Client: The target is sirohydrochlorin cobaltochelatase from Euryarchaeota: MEALVLVGHGSKLPYSKQTVTEVADKIRAKGQFEVVEVGMMEFNHPTIPEAIQKVIDMGYKKIVVTPVFLAPGNHTERDIPTILGLLDEECHDENCDCHNHGHAHSHEHGHDHAHGHAHSHGDPMDIPEDVEIIYRKPMGADDRVIDIVLDRAKGL

The starting binder is: GGELLKLFLKFLKTFPEEKLKEIAKLYELNVDGLSKEELAKKLYELQKKWYEPDNDDEELEEVAYEFAKIAYGDITEKEFRKRLAEAQ

Co-folded model of the target and the binder:
Amino acid sequence: MEALVLVGHGSKLPYSKQTVTEVADKIRAKGQFEVVEVGMMEFNHPTIPEAIQKVIDMGYKKIVVTPVFLAPGNHTERDIPTILGLLDEECHDENCDCHNHGHAHSHEHGHDHAHGHAHSHGDPMDIPEDVEIIYRKPMGADDRVIDIVLDRAKGL
Amino acid sequence: GGELLKLFLKFLKTFPEEKLKEIAKLYELNVDGLSKEELAKKLYELQKKWYEPDNDDEELEEVAYEFAKIAYGDITEKEFRKRLAEAQ
């Protein structure tokens, strides 16, 4: 029983969220996942933690997280994995405070902050030990992306 | 700065109500039972919480222009600036 969470970048305009939502609708219509949700990195809701928590609350124990991004970058290689608790080096500091020790638990400073915020911010969300997060790669230069780019260049 | 945010709200209030509903639905806001003024204010509050004075003015104008294209069709930037100025 698997849930899919698509990750979009987010924008002050609606188009980023709208586009990822349309992708989610089309994936949902294929019926390969029991639930498909969208989590946004910045600005828009639901956020990644909100989307993951929603599917956890629905009872899913296996959650595939897929960034709807063309290329890898700090978001796919650092920010999203940090939120998902997949970067041990950032979380292993037992006396650290790499994440605001004295107050990392009382509150998180690094809400969102959308723009102008520290890009590696964010405490990992609390994920139950019996929930498996499977994090996938961005699209990259997949042949299907190449076909799309060529079609658009030709006005199709 | 803060003057552009006030102008933004006034500008949204010039839009046809159905277009404000269309824009609000793109942001997945609940539009049921809301007046035109309430719709405009909800959209304004979204941008206000993301807005930093002196750093975001150009971006807020870009948002206003994109909303104007929904409200009034594919207007030119010259036509957009005329309508924005008229909303003051």

Consultant: All structures and binding effects here are inferred by computation, not observed.

Client: In the first round, binder Phe67 only grazes the target's Leu13. Would you expect F67Y to loosen the hold?

Consultant: No, the predicted hold tightens. Tyr67 rests more fully against Leu13, which may explain the gain. This becomes the working design.

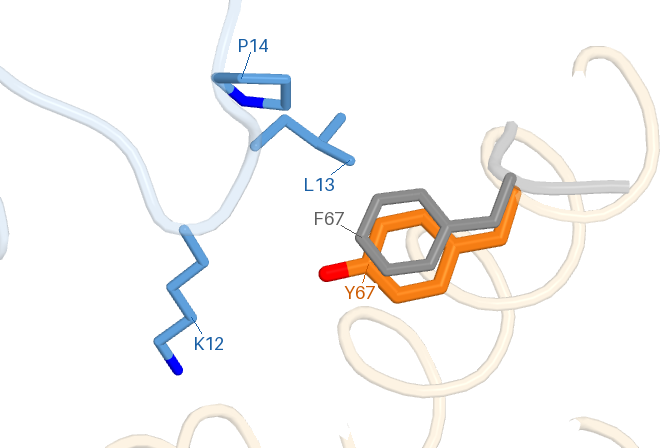
F67Y near target Lys12, Leu13 and Pro14, with the old side chain gray, the new one orange and target residues blue. Dashes in these pictures mark polar contacts in a single prediction; the description keeps to bonds found in a majority of the models.

Client: Binder Trp50 lies against target Lys12 and Phe43, its backbone hydrogen-bonding to Lys12, while binder Tyr67 touches target Leu13. Is W50Y with Y67D likely to strengthen binding?

Consultant: No, it probably weakens it greatly, and no reliable binding arrangement emerges. A smaller ring at 50 or a charge beside greasy Leu13 could be responsible. Neither is kept.

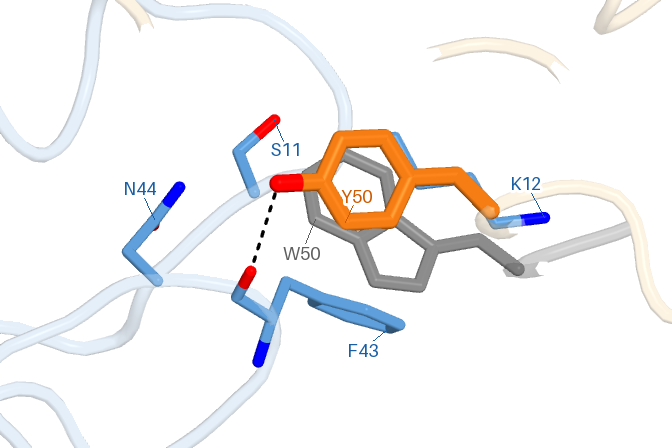
W50Y near target Lys12, Phe43 and Asn44.

Client: Binder Tyr27 hydrogen-bonds to the target's Lys12 backbone and covers its Leu13 and Pro14; binder Ile70 brushes target Tyr15. What is your best estimate for Y27R with I70L?

Consultant: Binding weakens sharply, by this estimate, and the binder's placement becomes uncertain. I suspect the lost ring, which serves both polar and nonpolar partners, though I70L may contribute.

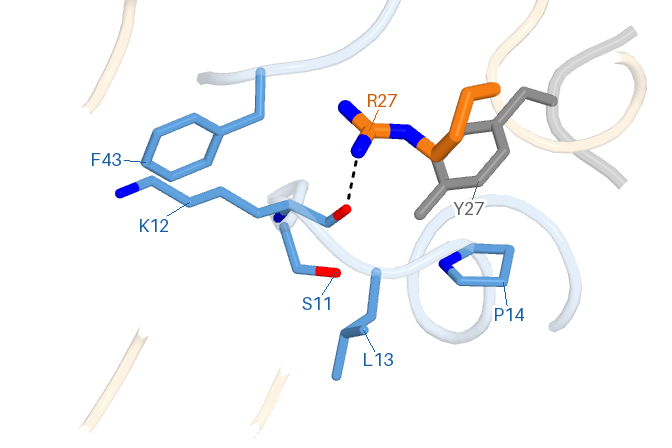
Y27R near target Lys12, Leu13 and Pro14.

Client: Binder Leu26 touches target Pro14, and binder Glu28 forms a salt bridge with target Lys17. Does L26M with E28H compromise recognition?

Consultant: No, predicted recognition improves, and both join the working design. Met26 reaches the target's Pro14, Tyr15 and Gln18, with a backbone-to-backbone hydrogen bond to Gln18. His28 trades the salt bridge for contact with target Lys17 and Thr21. Binder Glu66 and Ile70 now engage Tyr15, while Tyr67 leaves Leu13. Broader coverage of this target helix plausibly helps, but neither substitution can take sole credit.

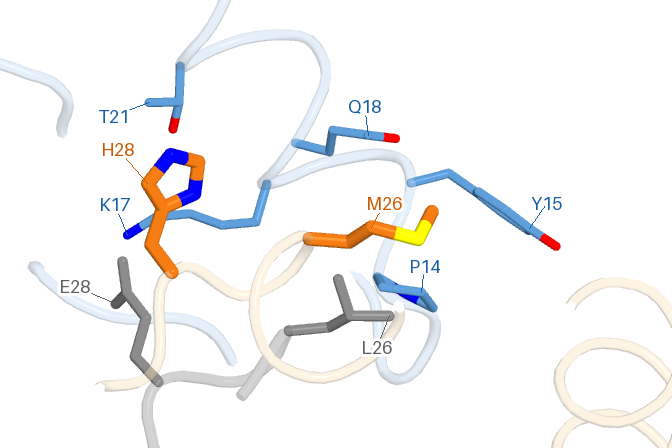
L26M and E28H near target Pro14, Tyr15, Lys17, Gln18 and Thr21.

Client: Binder Tyr27 and Gln47 both hydrogen-bond to the target's Lys12 backbone. Would you expect Y27L with Q47D to loosen the hold?

Consultant: Yes, it loosens greatly in the prediction, leaving no dependable complex. Leucine cannot hydrogen-bond through its side chain, and aspartate is shorter than glutamine and normally cannot donate, so both anchors may be lost.

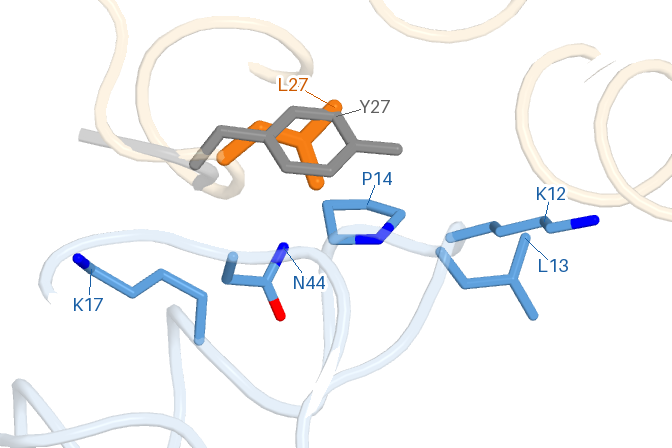
Y27L, laid onto the earlier design's pose, near target Lys12, Leu13 and Pro14.

Client: Binder His28 sits against target Lys17 and Thr21, and binder Gln47 bonds to the target's Lys12 backbone. Is H28Q with Q47Y likely to strengthen binding?

Consultant: No, it probably weakens it a great deal. Gln28 keeps both contacts, whereas Tyr47 touches Lys12 without the hydrogen bond. That missing bond is the likelier cause.

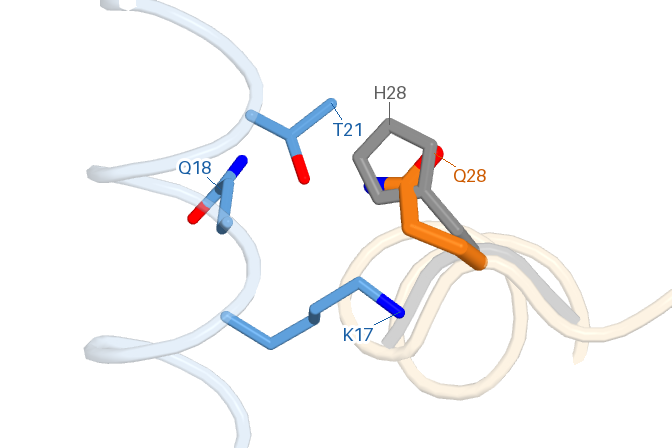
H28Q near target Lys17, Gln18 and Thr21.

Client: Binder Val63 touches target Leu13, and binder Tyr67 now leans on target Pro14. Could you estimate whether V63T with Y67L strengthens, weakens or preserves binding?

Consultant: It weakens it severely, by this estimate, with no trustworthy docking. Threonine brings a hydroxyl to a nonpolar contact and leucine removes a ring; either could disturb the fit.

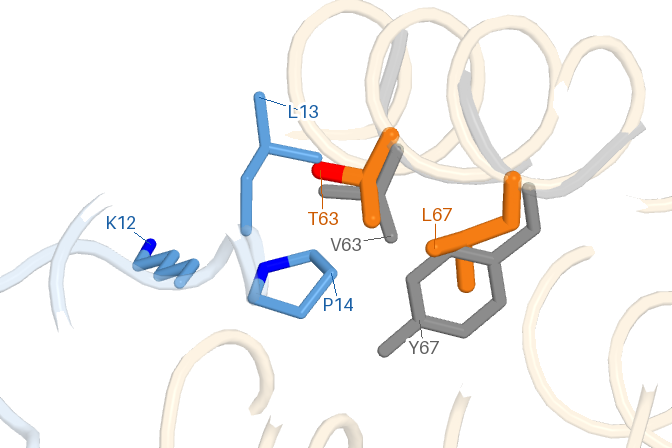
V63T and Y67L, laid onto the earlier design's pose, near target Lys12, Leu13 and Pro14.

Client: Binder His28 still meets target Lys17 and Thr21, while binder Pro53 has no lasting contact. Does H28D with P53E compromise recognition?

Consultant: No, modelled recognition improves, and both enter the working design. Asp28 keeps the same neighbors, and Glu53 stays clear of the target. Binder Asp54 gains a salt bridge with target Lys12, and binder Trp50 swaps its hydrogen bond to Lys12 for one to the target's Phe43 backbone. Replacing proline may relax the binder's third helix, or added negative charge may suit the target's lysines.

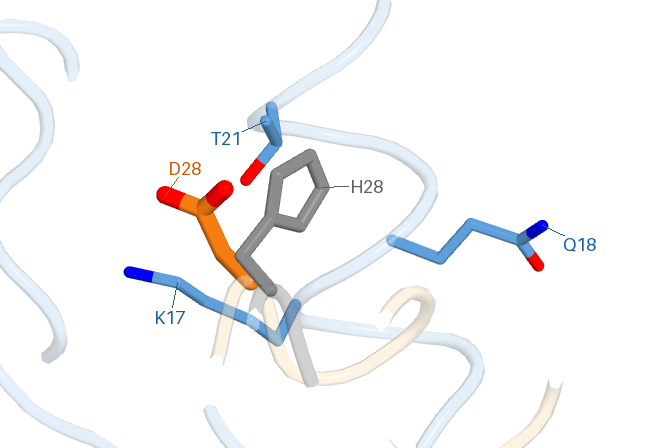
H28D near target Lys17, Gln18 and Thr21.

Client: Binder Glu53 has no steady partner, and binder Ile70 skims target Pro14 and Tyr15. Would you expect E53L with I70Q to loosen the hold?

Consultant: Yes, the computed hold loosens, so both are dropped. Leu53 reaches target Phe43, Gln70 hydrogen-bonds to target Tyr15 and binder Val63 meets target Lys12, but binder Tyr67 leaves Pro14. These mostly added contacts do not readily explain the decline.

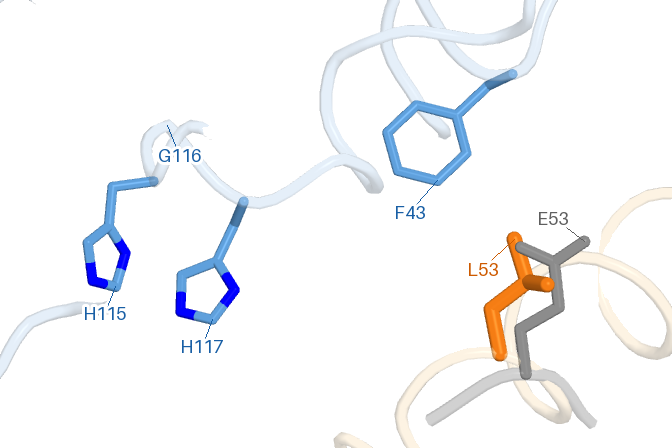
E53L near target Phe43, His115 and His117.

Client: Binder Ala64 and Glu86 make no regular contact with the target. Is A64M with E86A likely to strengthen binding?

Consultant: No, it is probably neutral. Neither replacement engages the target, presumably why little changes. The working design stands.

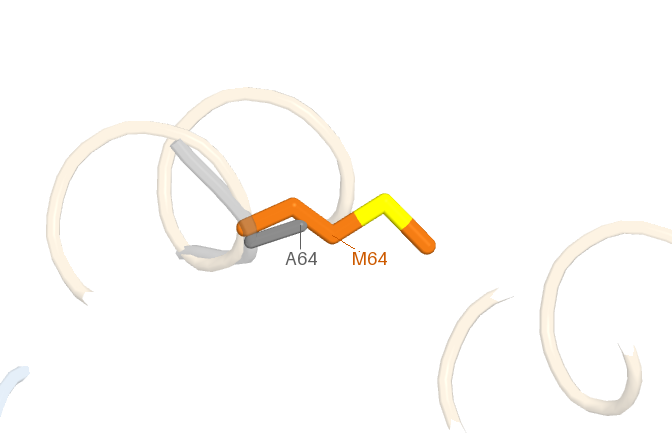
A64M, with no target residue close enough to draw.

Client: Binder Gln47 bonds to the target's Lys12 backbone, and binder Glu59 lies along that lysine, forming a salt bridge. What is your estimate for Q47G with E59W?

Consultant: Much weaker binding, by this estimate, with no settled placement. Glycine has no side chain to bond with and tryptophan has no charge, so two likely grips on Lys12 go at once.

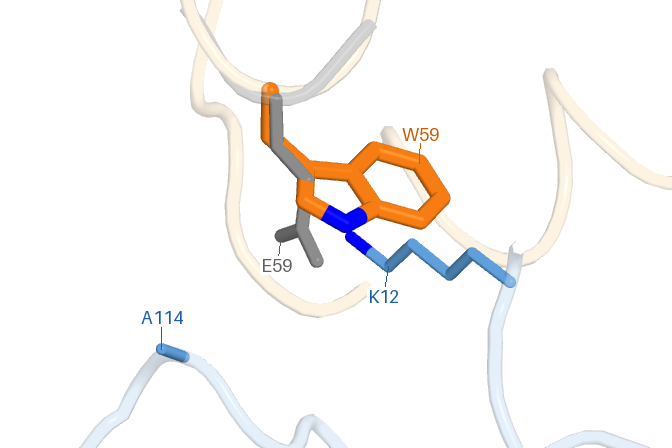
E59W, laid onto the earlier design's pose, near target Lys12 and Ala114.

Client: Binder Arg81, in the fifth helix, has no steady target contact. Does R81K compromise recognition?

Consultant: No, predicted recognition is essentially unaffected. Lys81 keeps the charge and stays off the interface. Binder Trp50 loses its hydrogen bond to target Phe43, suggesting that bond is dispensable. Arg81 stays.

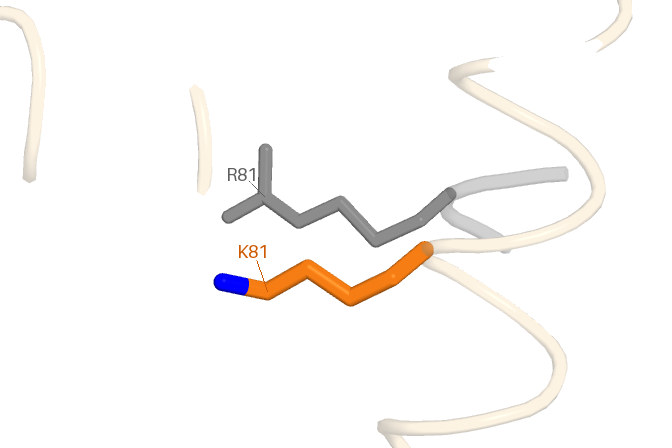
R81K, with no target residue within drawing range.

Client: Binder Glu66 touches target Leu13 and hydrogen-bonds to target Tyr15, while binder Gln47 holds the target's Lys12 backbone. Would you expect Q47F with E66L to loosen the hold?

Consultant: Yes, it loosens drastically in the model, and no convincing complex forms. Both replacements are nonpolar, so the loss of two side-chain hydrogen bonds is a reasonable explanation.

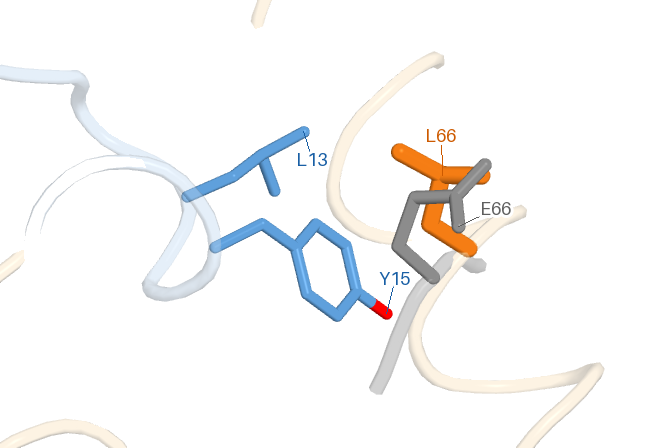
E66L near target Leu13 and Tyr15.

Client: Binder Glu77 also lacks a consistent target partner. Is E77R likely to strengthen binding?

Consultant: No, it is probably neutral, and is not kept. Arg77 finds no partner either, so this site seems too remote for a charge reversal to matter.

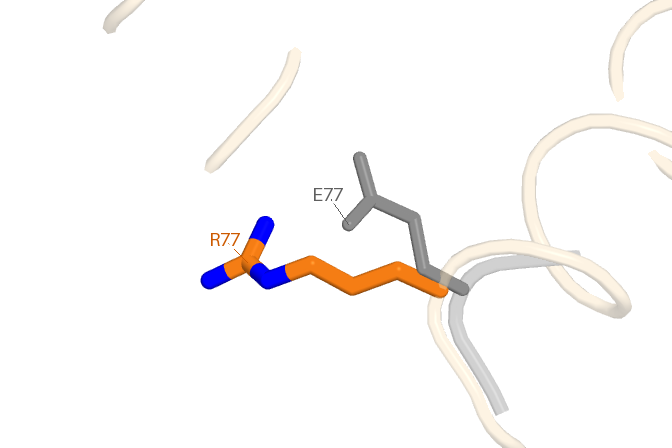
E77R, with no target residue near enough to show.

Client: Binder Tyr27 bonds to the target's Lys12 backbone and covers its Leu13 and Pro14; binder Glu53 remains unengaged. How would you estimate Y27I with E53Q?

Consultant: Binding weakens greatly, by this estimate, and the docking becomes unreliable. Isoleucine, like arginine and leucine earlier, lacks tyrosine's ring and hydroxyl. That points to position 27, although each replacement comes with a second substitution.

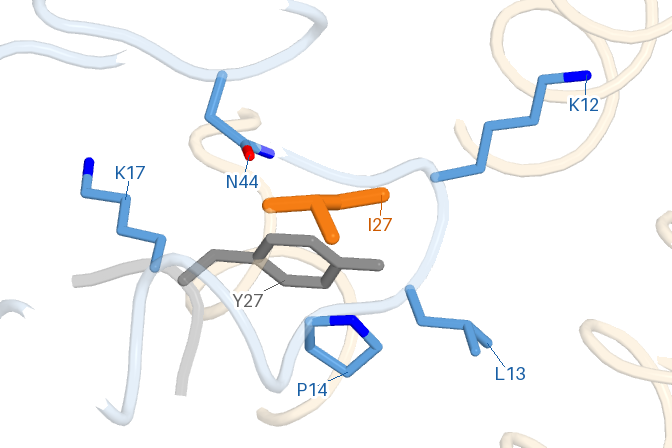
Y27I near target Lys12, Leu13 and Pro14.

Client: Binder Tyr67 rests on target Pro14. Does Y67W compromise recognition?

Consultant: Yes, predicted recognition suffers, so Tyr67 stays. Trp67 makes no steady contact, and binder Met26 loses target Tyr15 and Gln18, including the backbone bond. Binder Asp28 gains a salt bridge to target Lys17 and binder Val63 reaches target Lys12, apparently without compensating. The bulkier ring may shift the binder's seating.

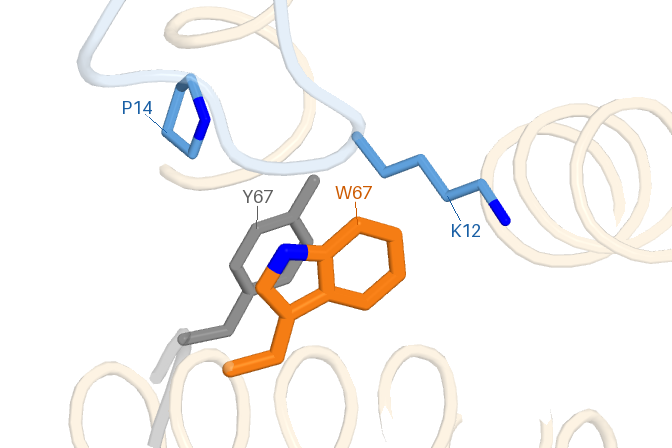
Y67W near target Lys12 and Pro14.

Client: Binder Met26 spans target Pro14, Tyr15 and Gln18, and binder Glu59 pairs with target Lys12. Would you expect M26L with E59L to loosen the hold?

Consultant: Yes, the predicted hold loosens greatly, with no credible arrangement. The starting binder docks with Leu26, so I suspect the lost salt bridge more, though leucine's shorter reach may add to it.

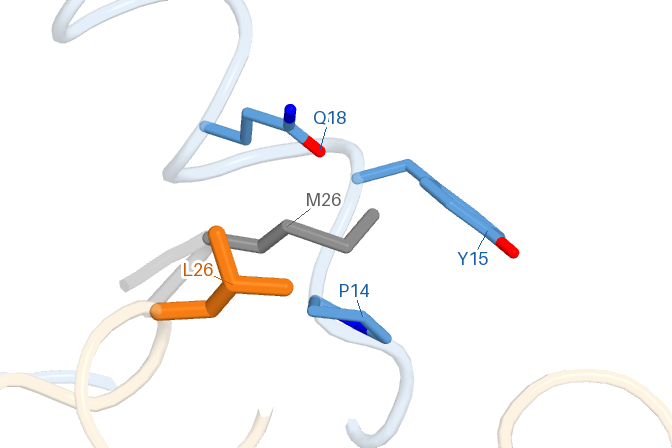
M26L near target Pro14, Tyr15 and Gln18.

Client: Binder Asp28 touches target Lys17 and Thr21; binder Glu66 touches target Leu13 and hydrogen-bonds to target Tyr15. Is D28E with E66S likely to strengthen binding?

Consultant: No, it probably weakens it. Glu28 keeps both contacts and adds a salt bridge to Lys17, but Ser66 hardly reaches Leu13 or Tyr15. Serine's shortness plausibly costs more than the bridge returns.

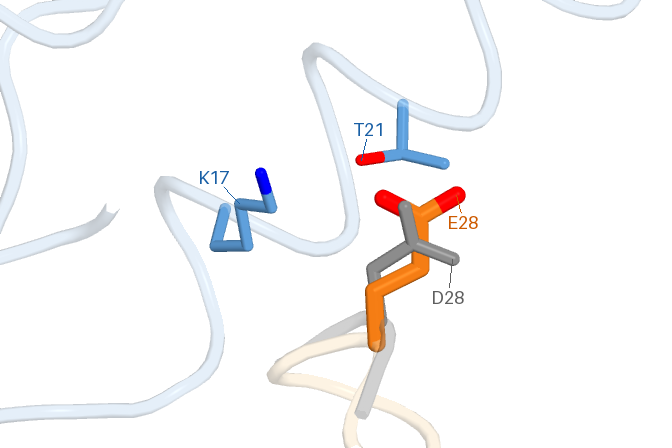
D28E near target Lys17 and Thr21.

Client: Which design is best overall?

Consultant: The working design from round eight, carrying L26M, E28D, P53E and F67Y relative to the start. Its predicted binding is far better, and its modelled interface is confident: GGELLKLFLKFLKTFPEEKLKEIAKMYDLNVDGLSKEELAKKLYELQKKWYEEDNDDEELEEVAYEYAKIAYGDITEKEFRKRLAEAQ

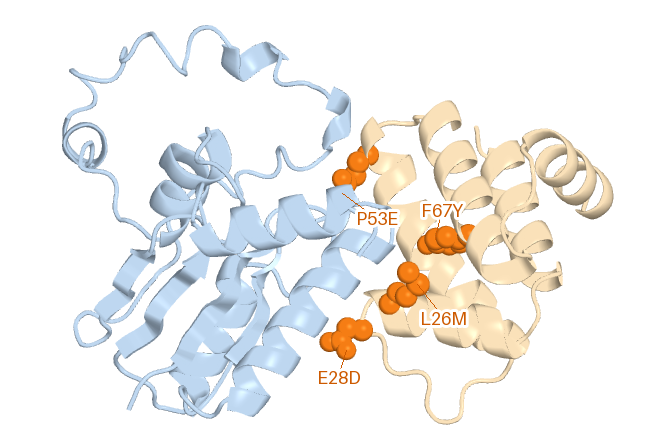
The final complex, with the target pale blue, the binder pale orange and side chains differing from the start as orange spheres.

Client: What does this target want from a binder?

Consultant: The predictions favor surrounding the target's Lys12. Binder Tyr27 and Gln47 hydrogen-bond to its backbone, acidic Asp54 and Glu59 meet its charge, and the large Trp50 ring lies against it and target Phe43.

Next door, target Leu13 and Pro14 suit nonpolar surfaces, supplied by binder Tyr27, Val63 and Tyr67. At 67, tyrosine is favored over both phenylalanine and tryptophan. Along the target's helix, the models favor long, flexible Met26 reaching Tyr15 and Gln18, and Glu66, long enough to touch Leu13 while bonding to Tyr15. Binder position 28 accepts histidine or aspartate, and a salt bridge to target Lys17 appears optional.

The predictions argue against replacing Tyr27 or Gln47, removing the charge at 59, or making 66 short or nonpolar, though that evidence comes from paired substitutions. Extra contacts alone do not ensure a predicted gain, and the changes tried at binder positions 64, 77, 81 and 86 make little difference.